# Mutations in a nanobody designed against a MoaD/ThiS family protein

The target was a MoaD/ThiS family protein from Thermoprotei.

Target sequence: MVVVKVFGYIADIVGWDEKSVDVKGEAELRELLESIVEQEKLVRIIELIGKGQAKILVNGVEASLSTIMQQGDEVAIIPLPSGG

Starting nanobody, numbered sequentially along the chain: QVQLVESGGGLVQAGGSLRLSCAASGRSASSYNMGWFRQAPGKERESVAAIDSRGHLIHYADSVKGRFTISRDNSKNTVYLQMNSLKPEDTAVYYCAAYGGNLGTLSEEDGYWGQGTQVTVSS

Predicted starting complex, target first:
């Protein structure tokens, strides 16, 4: 399974701090997030990333929404300090 | 315009297994996320397992992880729930649903529901 952890005020946006998804076939990070985050809230998170106010890590490494998910991956959505 | 028919429910002893099937008919049935939901007497309906339209992403309720397996066969427009190691707490009416929302959550306004199939687990 893939574990998605959400930190700080981003957990308040999505309404949870951790979810798990089993990946049986090819799936991009975008598709995985679309399956567990409401579309409106996902748009907000993507906007925060574009403003440098959040980032997404896969196994501790910054990743794009086109990253292909592997079983056992850990996804983290983390807030960044204002100013950078 | 999706019709869903569940089958495979019944009476089984604790520790036993059942396999539920949900046959979907109608155009574009394969384009929906599919899921199993259940409602026990006196309780609200809850998500059990869900699978995306491609069969690539799956979500399970914590109470069934490791015991239940959802799968789908888009060539037959059918989704399955293999239930192993059944407990009396699994007793409920099980409903199949087809919907466009998030795995593990259901908006009744965007979904199609089957009639339900009773699963009864005796101790």
């Amino acid at each position: 399974m893939v574990v998605v952890k959400v930190f700080g005020y981003i957990a308040d946006i999505v309404g949870w701090d951790e979810k798990s998804v089993d990946v049986k076939g090819e799936a991009e990070l975008r598709e995985l997030l679309e399956s567990i985050v409401e579309q409106e809230k996902l748009v907000r998170i993507i906007e925060l990333i574009g403003k440098g106010q959040a980032k997404i890590l896969v196994n501790g490494v910054e990743a794009s929404l086109s990253t292909i998910m592997q079983q056992g991956d850990e996804v983290a959505i983390i807030p960044l300090p204002s100013g950078g | 315009q999706v019709q869903l028919v569940e089958s495979g429910g019944g009476l089984v002893q604790a520790g036993g297994s059942l396999r539920l099937s949900c046959a979907a008919s109608g155009r574009s049935a394969s384009s929906y996320n599919m899921g199993w939901f259940r409602q026990a007497p006196g309780k609200e309906r809850e998500s059990v397992a869900a699978i995306d339209s491609r069969g690539h992403l799956i979500h399970y309720a914590d109470s069934v992880k490791g015991r239940f397996t959802i799968s789908r066969d888009n060539s037959k427009n059918t989704v399955y729930l293999q239930m192993n190691s059944l407990k009396p707490e699994d007793t409920a009416v099980y409903y199949c649903a087809a919907y466009g929302g998030n795995l593990g959550t259901l908006s009744e306004e965007d979904g199609y529901w089957g009639q339900g199939t009773q699963v009864t687990v005796s101790s």

All structures and all effects on binding described here were computed, not measured.

## Round 1: L57H+I58T

In the binder's CDR2, Leu57 lay against the target's Val21, Val23 and Ala27, while Ile58 paired backbone to backbone with target Asp22 and rested on Lys24. With L57H+I58T, the target was predicted to find the nanobody a far looser partner. No reliable binding orientation emerged. Both mutations brought polar groups to largely nonpolar contacts, a plausible but unproven cause.

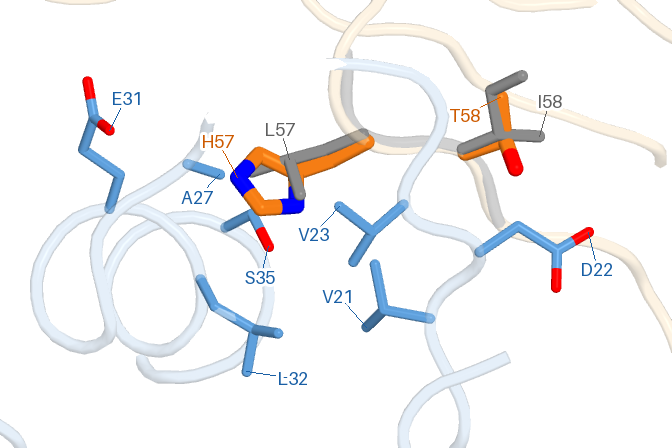
L57H+I58T overlaid on the earlier pose near target Val21, Asp22 and Val23, with old side chains in gray, new ones in orange and target residues in blue. Only one of the repeated predictions is pictured each time, with dashes for its possible hydrogen bonds; a bond that most other predictions lack is treated as absent in the text.

## Round 2: G55N+L57F

The starting design remained the current lead, its Gly55 grazing target Lys24 and its Leu57 covering the hydrophobic patch at Val21 and Val23. Checked in silico, G55N+L57F looked like a major downgrade. The variant could not be placed with confidence. Phenylalanine may have been too bulky, or the loop may have needed glycine's flexibility.

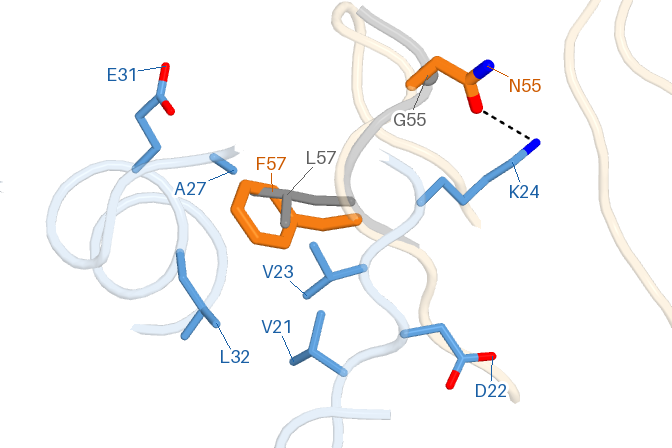
G55N+L57F near target Val21, Val23 and Lys24.

## Round 3: L57F+I58V

This round paired the same mutation of Leu57 with a shortening of Ile58, which contacted target Asp22 and Lys24. The modelled interaction lost strength against the current lead. Again the pose was uncertain. Since valine differs little from isoleucine, the aromatic ring was the likelier cause, although it was not tested alone.

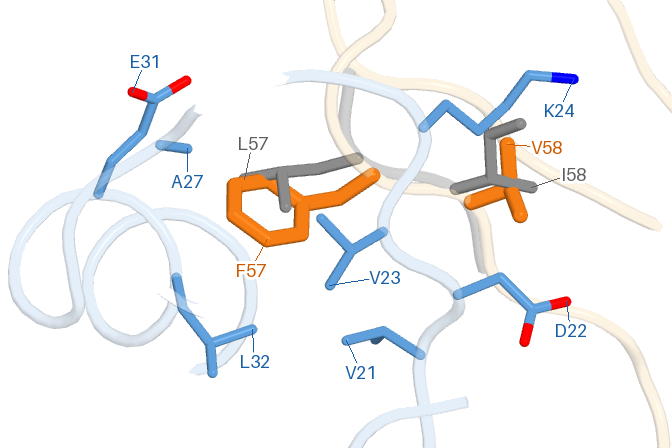
L57F+I58V near target Val21, Asp22, Val23 and Lys24.

## Round 4: H56V+G104T

Binder His56 paired its backbone with target Lys24, lay against Gly25 and hydrogen-bonded to the Glu26 backbone; Gly104, in CDR3, had no lasting contact. Predicted binding improved with H56V+G104T, which became the current lead. Val56 retained only the backbone pairing, and binder Leu57 lost Ala27, but Thr104 gained a hydrogen bond to target Lys19. That bond may have helped, as may valine's preference for extended backbones.

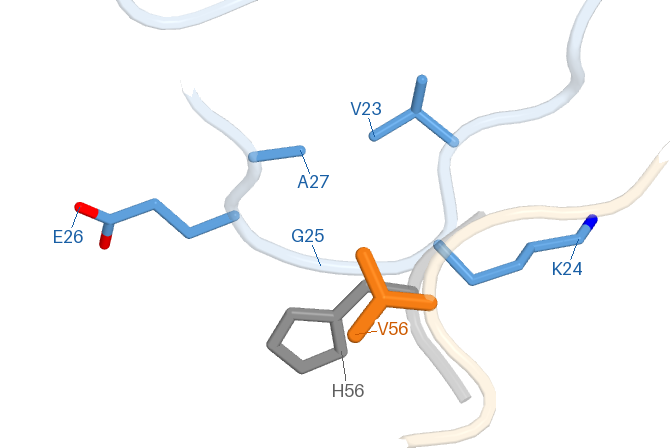
H56V beside target Lys24, Gly25 and Glu26.

## Round 5: R54S+L57P+T104S

In the current lead, Arg54 formed a salt bridge with target Glu31, Leu57 covered Val21 and Val23, and Thr104 bonded to Lys19. Together, these mutations strongly disfavored binding in the model. No dependable pose was found. Serine cannot form the salt bridge, and proline could have distorted the binder segment that paired with the target's backbone.

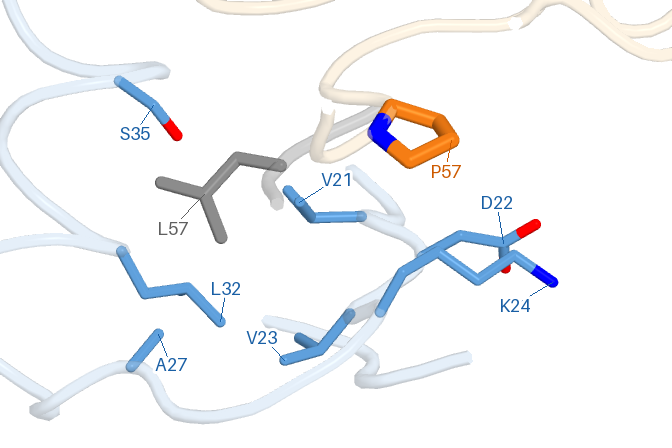
L57P overlaid on the earlier pose near target Val21, Asp22 and Val23.

## Round 6: L103D

Leu103, in the binder's CDR3, rested on the target's helical Ser35 and shared a backbone hydrogen bond with it. L103D was predicted to make the nanobody a much looser partner. The complex had no well-defined arrangement. This single mutation suggested that a short, charged side chain was a poor substitute for leucine here, perhaps partly because target Glu34 and Glu38 were nearby.

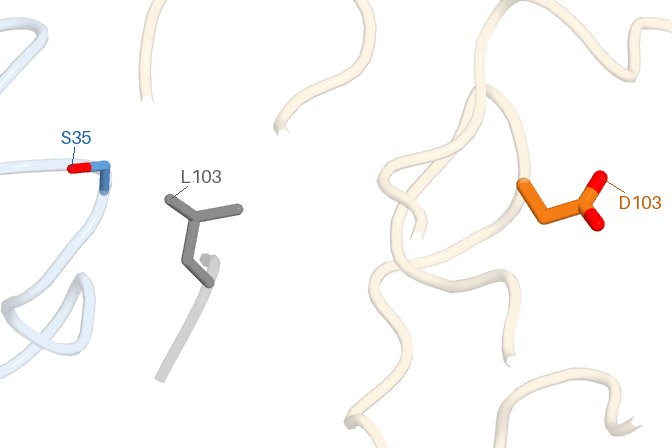
L103D overlaid on the earlier pose beside target Ser35.

## Round 7: N102T

Binder Asn102 touched target Ser35 and Ile36 and hydrogen-bonded to the Val37 backbone. In silico, N102T looked like an upgrade, and it was carried forward. Thr102 gave up the hydrogen bond but fitted against the stretch from Ser35 to Glu38. Its compact, branched side chain probably suited the end of the target's helix better than the amide had.

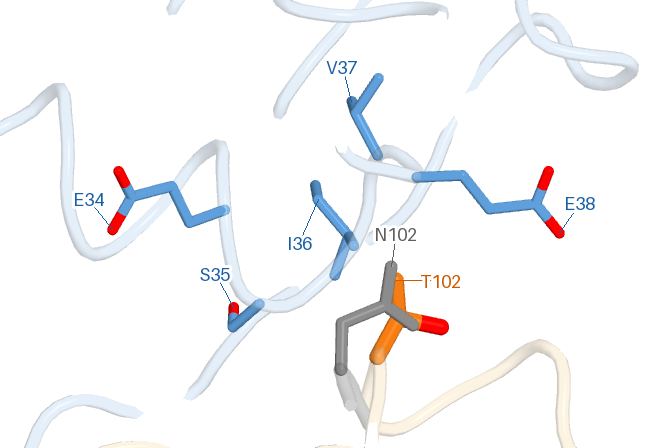
N102T against target Ser35, Ile36, Val37 and Glu38.

## Round 8: S31T+T105E+E109R

Binder Ser31 (CDR1) and Glu109 (CDR3) had no persistent target contacts, and Thr105 only brushed target Glu38. The variant roughly kept the predicted strength of the current lead and was not adopted. Thr31 and Arg109 stayed out of the interface. Glu105 formed a salt bridge with target Lys19 but also approached Glu38, so attraction and repulsion may have cancelled.

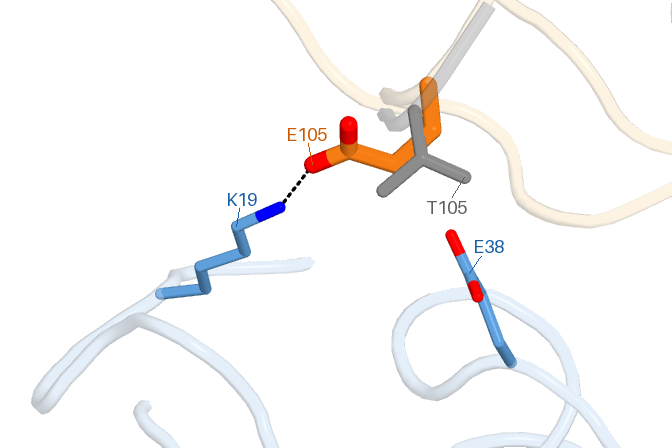
T105E with target Lys19 and Glu38.

## Round 9: T102A+L103Y

Binder Thr102 fitted along target Ser35 to Glu38, and Leu103 held Ser35 through both backbone and side chain. With T102A+L103Y, computed binding deteriorated sharply. Ala102 only skimmed the surface, Tyr103 touched Ser35 without the backbone bond, and binder Thr104 lost its bond to Lys19. CDR3 appeared to have loosened, whether from the smaller residue, the larger one or both.

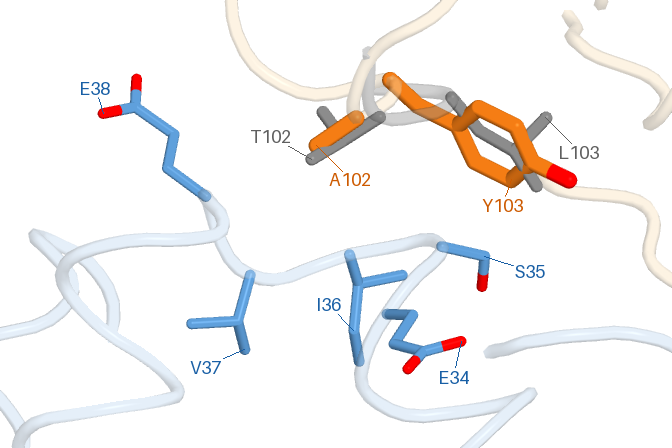
T102A+L103Y near target Glu34 through Glu38.

## Round 10: L57Y

In the current lead, Leu57 sat against target Val21, Val23 and Ser35. Tyrosine at this position strongly disfavored predicted binding. The variant had no trustworthy pose. With no accompanying mutation, the loss belonged to position 57, and it suggested that the site between the target's strand and helix could not accommodate a rigid aromatic ring.

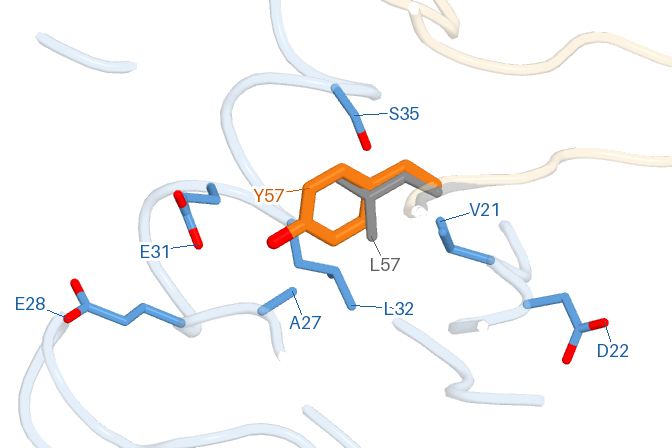
L57Y overlaid on the earlier pose near target Val21, Leu32 and Ser35.

## Round 11: D52N+I58A+T105E

Binder Asp52 made no regular contact, Ile58 paired with the target's Asp22 backbone and touched Asp22 and Lys24, and Thr105 grazed Glu38. The target was predicted to find this variant a tighter partner, and it became the current lead.

Asn52 hydrogen-bonded to target Glu31, which aspartate would tend to repel. Ala58 kept the backbone pairing, and Glu105 formed a salt bridge with Lys19. Elsewhere in the binder, Ile51 reached Lys24, Arg54 bonded to the Glu26 backbone, and Leu57 exchanged Ser35 for Leu32. CDR2 may have settled more closely. Because T105E had also featured in the neutral round 8, the CDR2 mutations were plausible contributors, but none was isolated.

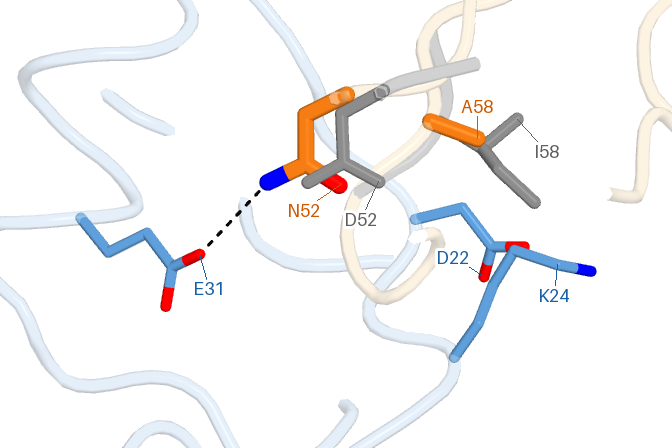
D52N+I58A near target Asp22, Lys24 and Glu31.

## Round 12: L57A+A58M

Binder Leu57 now nestled among target Val21, Val23, Ala27, Glu31 and Leu32, while Ala58 paired with the Asp22 backbone. Computationally, L57A+A58M looked like a severe downgrade. Ala57 made only glancing contacts. Met58 kept the pairing and spread over Asp22 to Lys24, and binder Val56 shifted toward Ala27 and Glu31, but Ile51 and Ile70 lost their contacts with Lys24. The added surface apparently could not compensate for the vacated hydrophobic site.

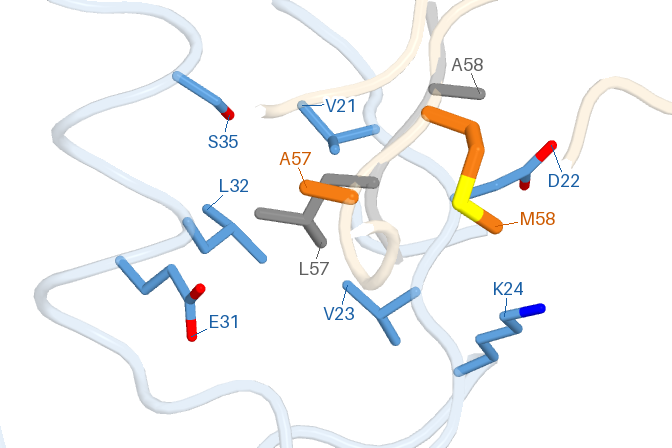
L57A+A58M near target Val21, Asp22, Val23 and Lys24.

## Round 13: N52K+L57F

Binder Asn52 hydrogen-bonded to target Glu31, and Leu57 filled the adjacent hydrophobic site. The modelled interaction lost a great deal of strength against the current lead. No convincing pose remained. Lysine might in principle have paired with Glu31, but any such benefit could have been masked by Phe57, which had accompanied losses in rounds 2 and 3.

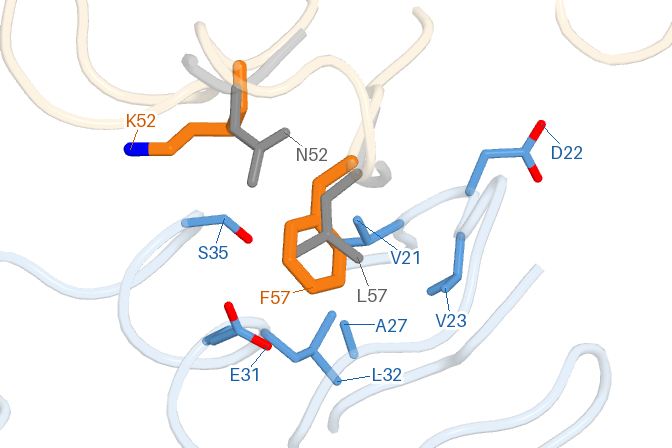
N52K+L57F near target Val21, Val23, Glu31 and Leu32.

## Round 14: V56D

In the current lead, Val56 made backbone hydrogen bonds with target Lys24 and Gly25 and lay against Gly25. Predicted binding deteriorated greatly with V56D. The binder's placement became uncertain. Histidine and valine had both been accommodated here, so the likely problem was a negative charge near target Glu26 and Glu31, perhaps compounded by aspartate's low preference for strands.

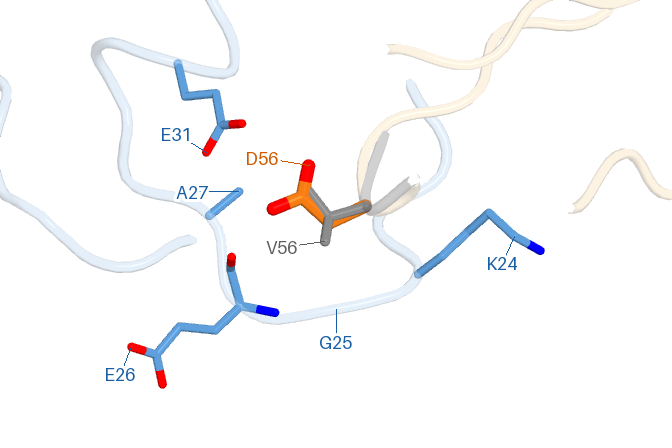
V56D overlaid on the earlier pose near target Lys24, Gly25, Glu26 and Glu31.

## Round 15: N52D+R54K+L103K

Binder Asn52 and Arg54 both engaged target Glu31, Arg54 also bonded to the Glu26 backbone, and Leu103 held Ser35. The combination heavily disfavored binding in the calculations. Asp52 lost its contact, Lys54 kept only the salt bridge, and Lys103 merely brushed the target. Binder Leu57, Thr102 and Thr104 also lost contacts with Leu32, Val37 and Lys19, respectively. Both loops seemed weakened, so no single mutation could be blamed.

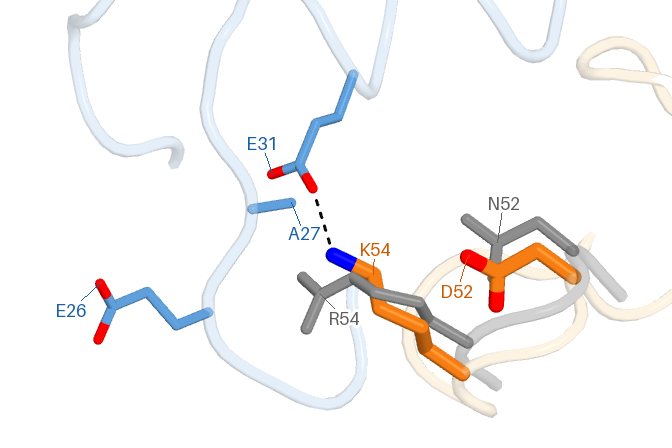
N52D+R54K near target Glu26, Ala27 and Glu31.

## Round 16: R54H+G55N+L57V

Binder Arg54 linked target Glu26 and Glu31, Gly55 grazed Lys24, and Leu57 occupied the hydrophobic site. This variant was expected to be a far looser partner for the target. His54 hydrogen-bonded to Glu31 and Asn55 to Lys24, while binder Val56 moved toward Ala27 and Glu31. However, the salt bridge was gone and Val57 reached only Val21 and Ser35. The new polar contacts probably could not offset those losses.

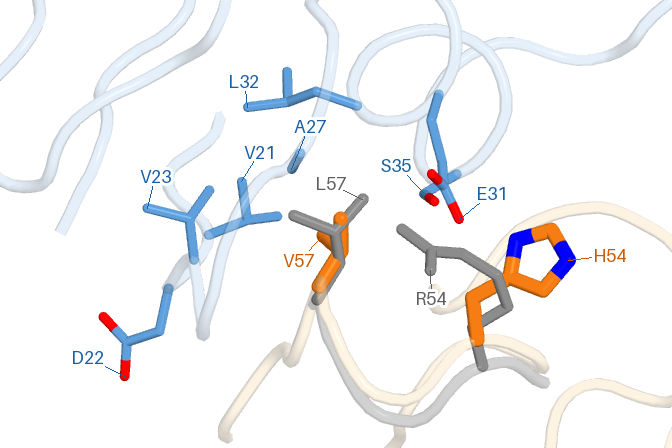
R54H+L57V near target Val21, Val23, Glu31 and Leu32.

## Round 17: I51W+A58Y+E105F

Binder Ile51 rested on target Lys24, Ala58 paired with Asp22, and Glu105 formed the salt bridge with Lys19. In silico, the aromatic replacements looked like a large downgrade. Tyr58 kept the pairing and covered Asp22 to Lys24, but Trp51 and Phe105 hardly reached the target. Binder Val56, Tyr60 and Ile70 lost contacts too. As in round 12, bulk at position 58 may have displaced its neighbors, although the missing salt bridge could also have mattered.

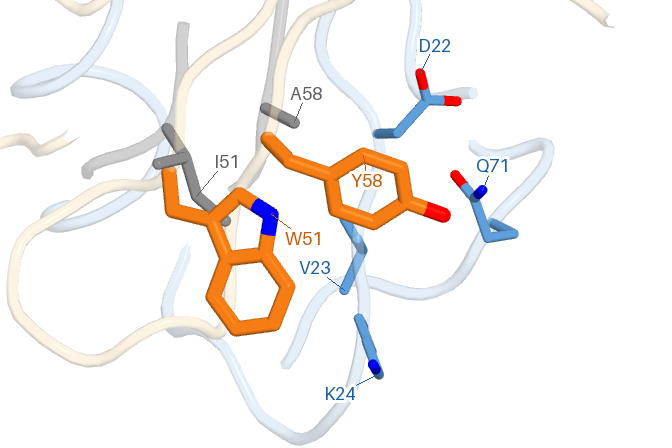
I51W+A58Y near target Asp22, Val23 and Lys24.

## Round 18: L103P

Binder Leu103 lay on target Ser35 and hydrogen-bonded to its backbone. The L103P variant lost predicted strength against the current lead. Pro103 still touched Ser35, but the backbone bond disappeared, consistent with proline's lack of an amide hydrogen. Binder Thr102 lost Val37 and Thr104 lost Lys19, suggesting that residue 103 helped position its neighbors.

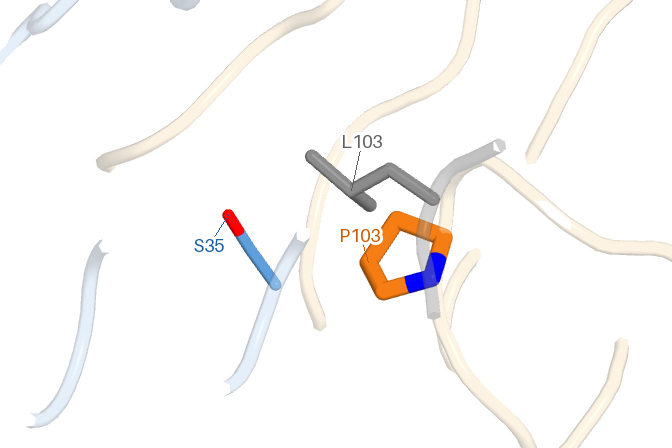
L103P beside target Ser35.

## Round 19: N52D+L57W

Binder Asn52 bonded to target Glu31, and Leu57 lay among Val21, Val23, Ala27, Glu31 and Leu32. With N52D+L57W, computed binding deteriorated markedly. The pose could not be established. Asp52 had been compatible with a defined interface in earlier designs, making the large tryptophan the likelier cause.

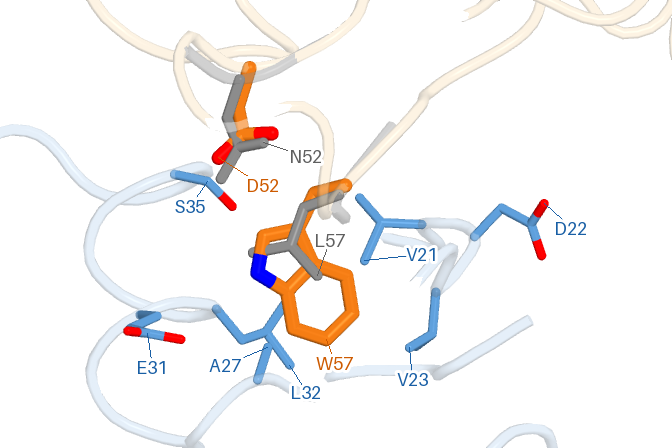
N52D+L57W near target Val21, Val23, Glu31 and Leu32.

## The design carrying D52N+H56V+I58A+N102T+G104T+T105E

The best design overall was that of round 11, which combined its own mutations with those of rounds 4 and 7. It was predicted to bind far better than the starting nanobody, with a confidently modelled interface.

Final sequence: QVQLVESGGGLVQAGGSLRLSCAASGRSASSYNMGWFRQAPGKERESVAAINSRGVLAHYADSVKGRFTISRDNSKNTVYLQMNSLKPEDTAVYYCAAYGGTLTELSEEDGYWGQGTQVTVSS

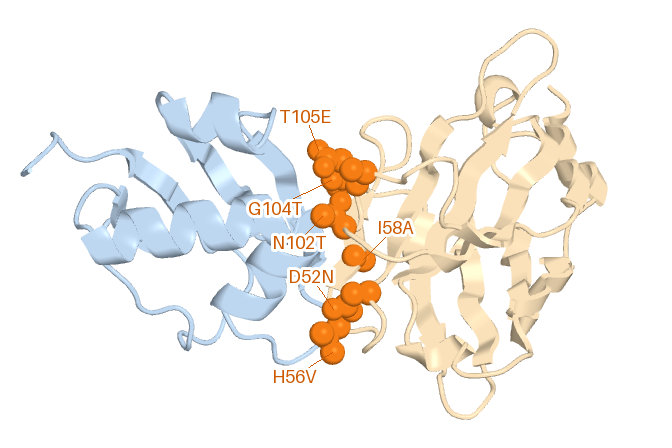
The final complex, with the target in pale blue, the binder in pale orange and side chains that differ from the start as orange spheres.

## What the predictions favor for this target

The predictions favor a CDR2 that pairs its backbone with target Asp22, Lys24 and Gly25 and places leucine at position 57, against Val21, Val23, Ala27 and Leu32. Every variant that replaced this leucine fared worse, whether with a smaller, aromatic, polar or proline residue, although only tyrosine was tested alone. On either side, they favor an uncharged residue such as valine at 56 and, more tentatively, a small one at 58. Target Glu31 is best met by binder Arg54 and a neutral hydrogen-bond donor such as Asn52. Binder Ile51, Tyr60, Lys65 and Ile70 add supporting contacts with target Lys24, Asp22 and Met1.

In CDR3, the predictions favor threonine at 102 against target Ser35 to Glu38, and leucine at 103 with its backbone bond to Ser35 intact. Thr104 and Glu105 suit target Lys19, though neither was shown to help alone. The main things to avoid are replacing Leu57, putting aspartate at 56 or 103, putting proline at 103, and adding bulk at the expense of existing contacts.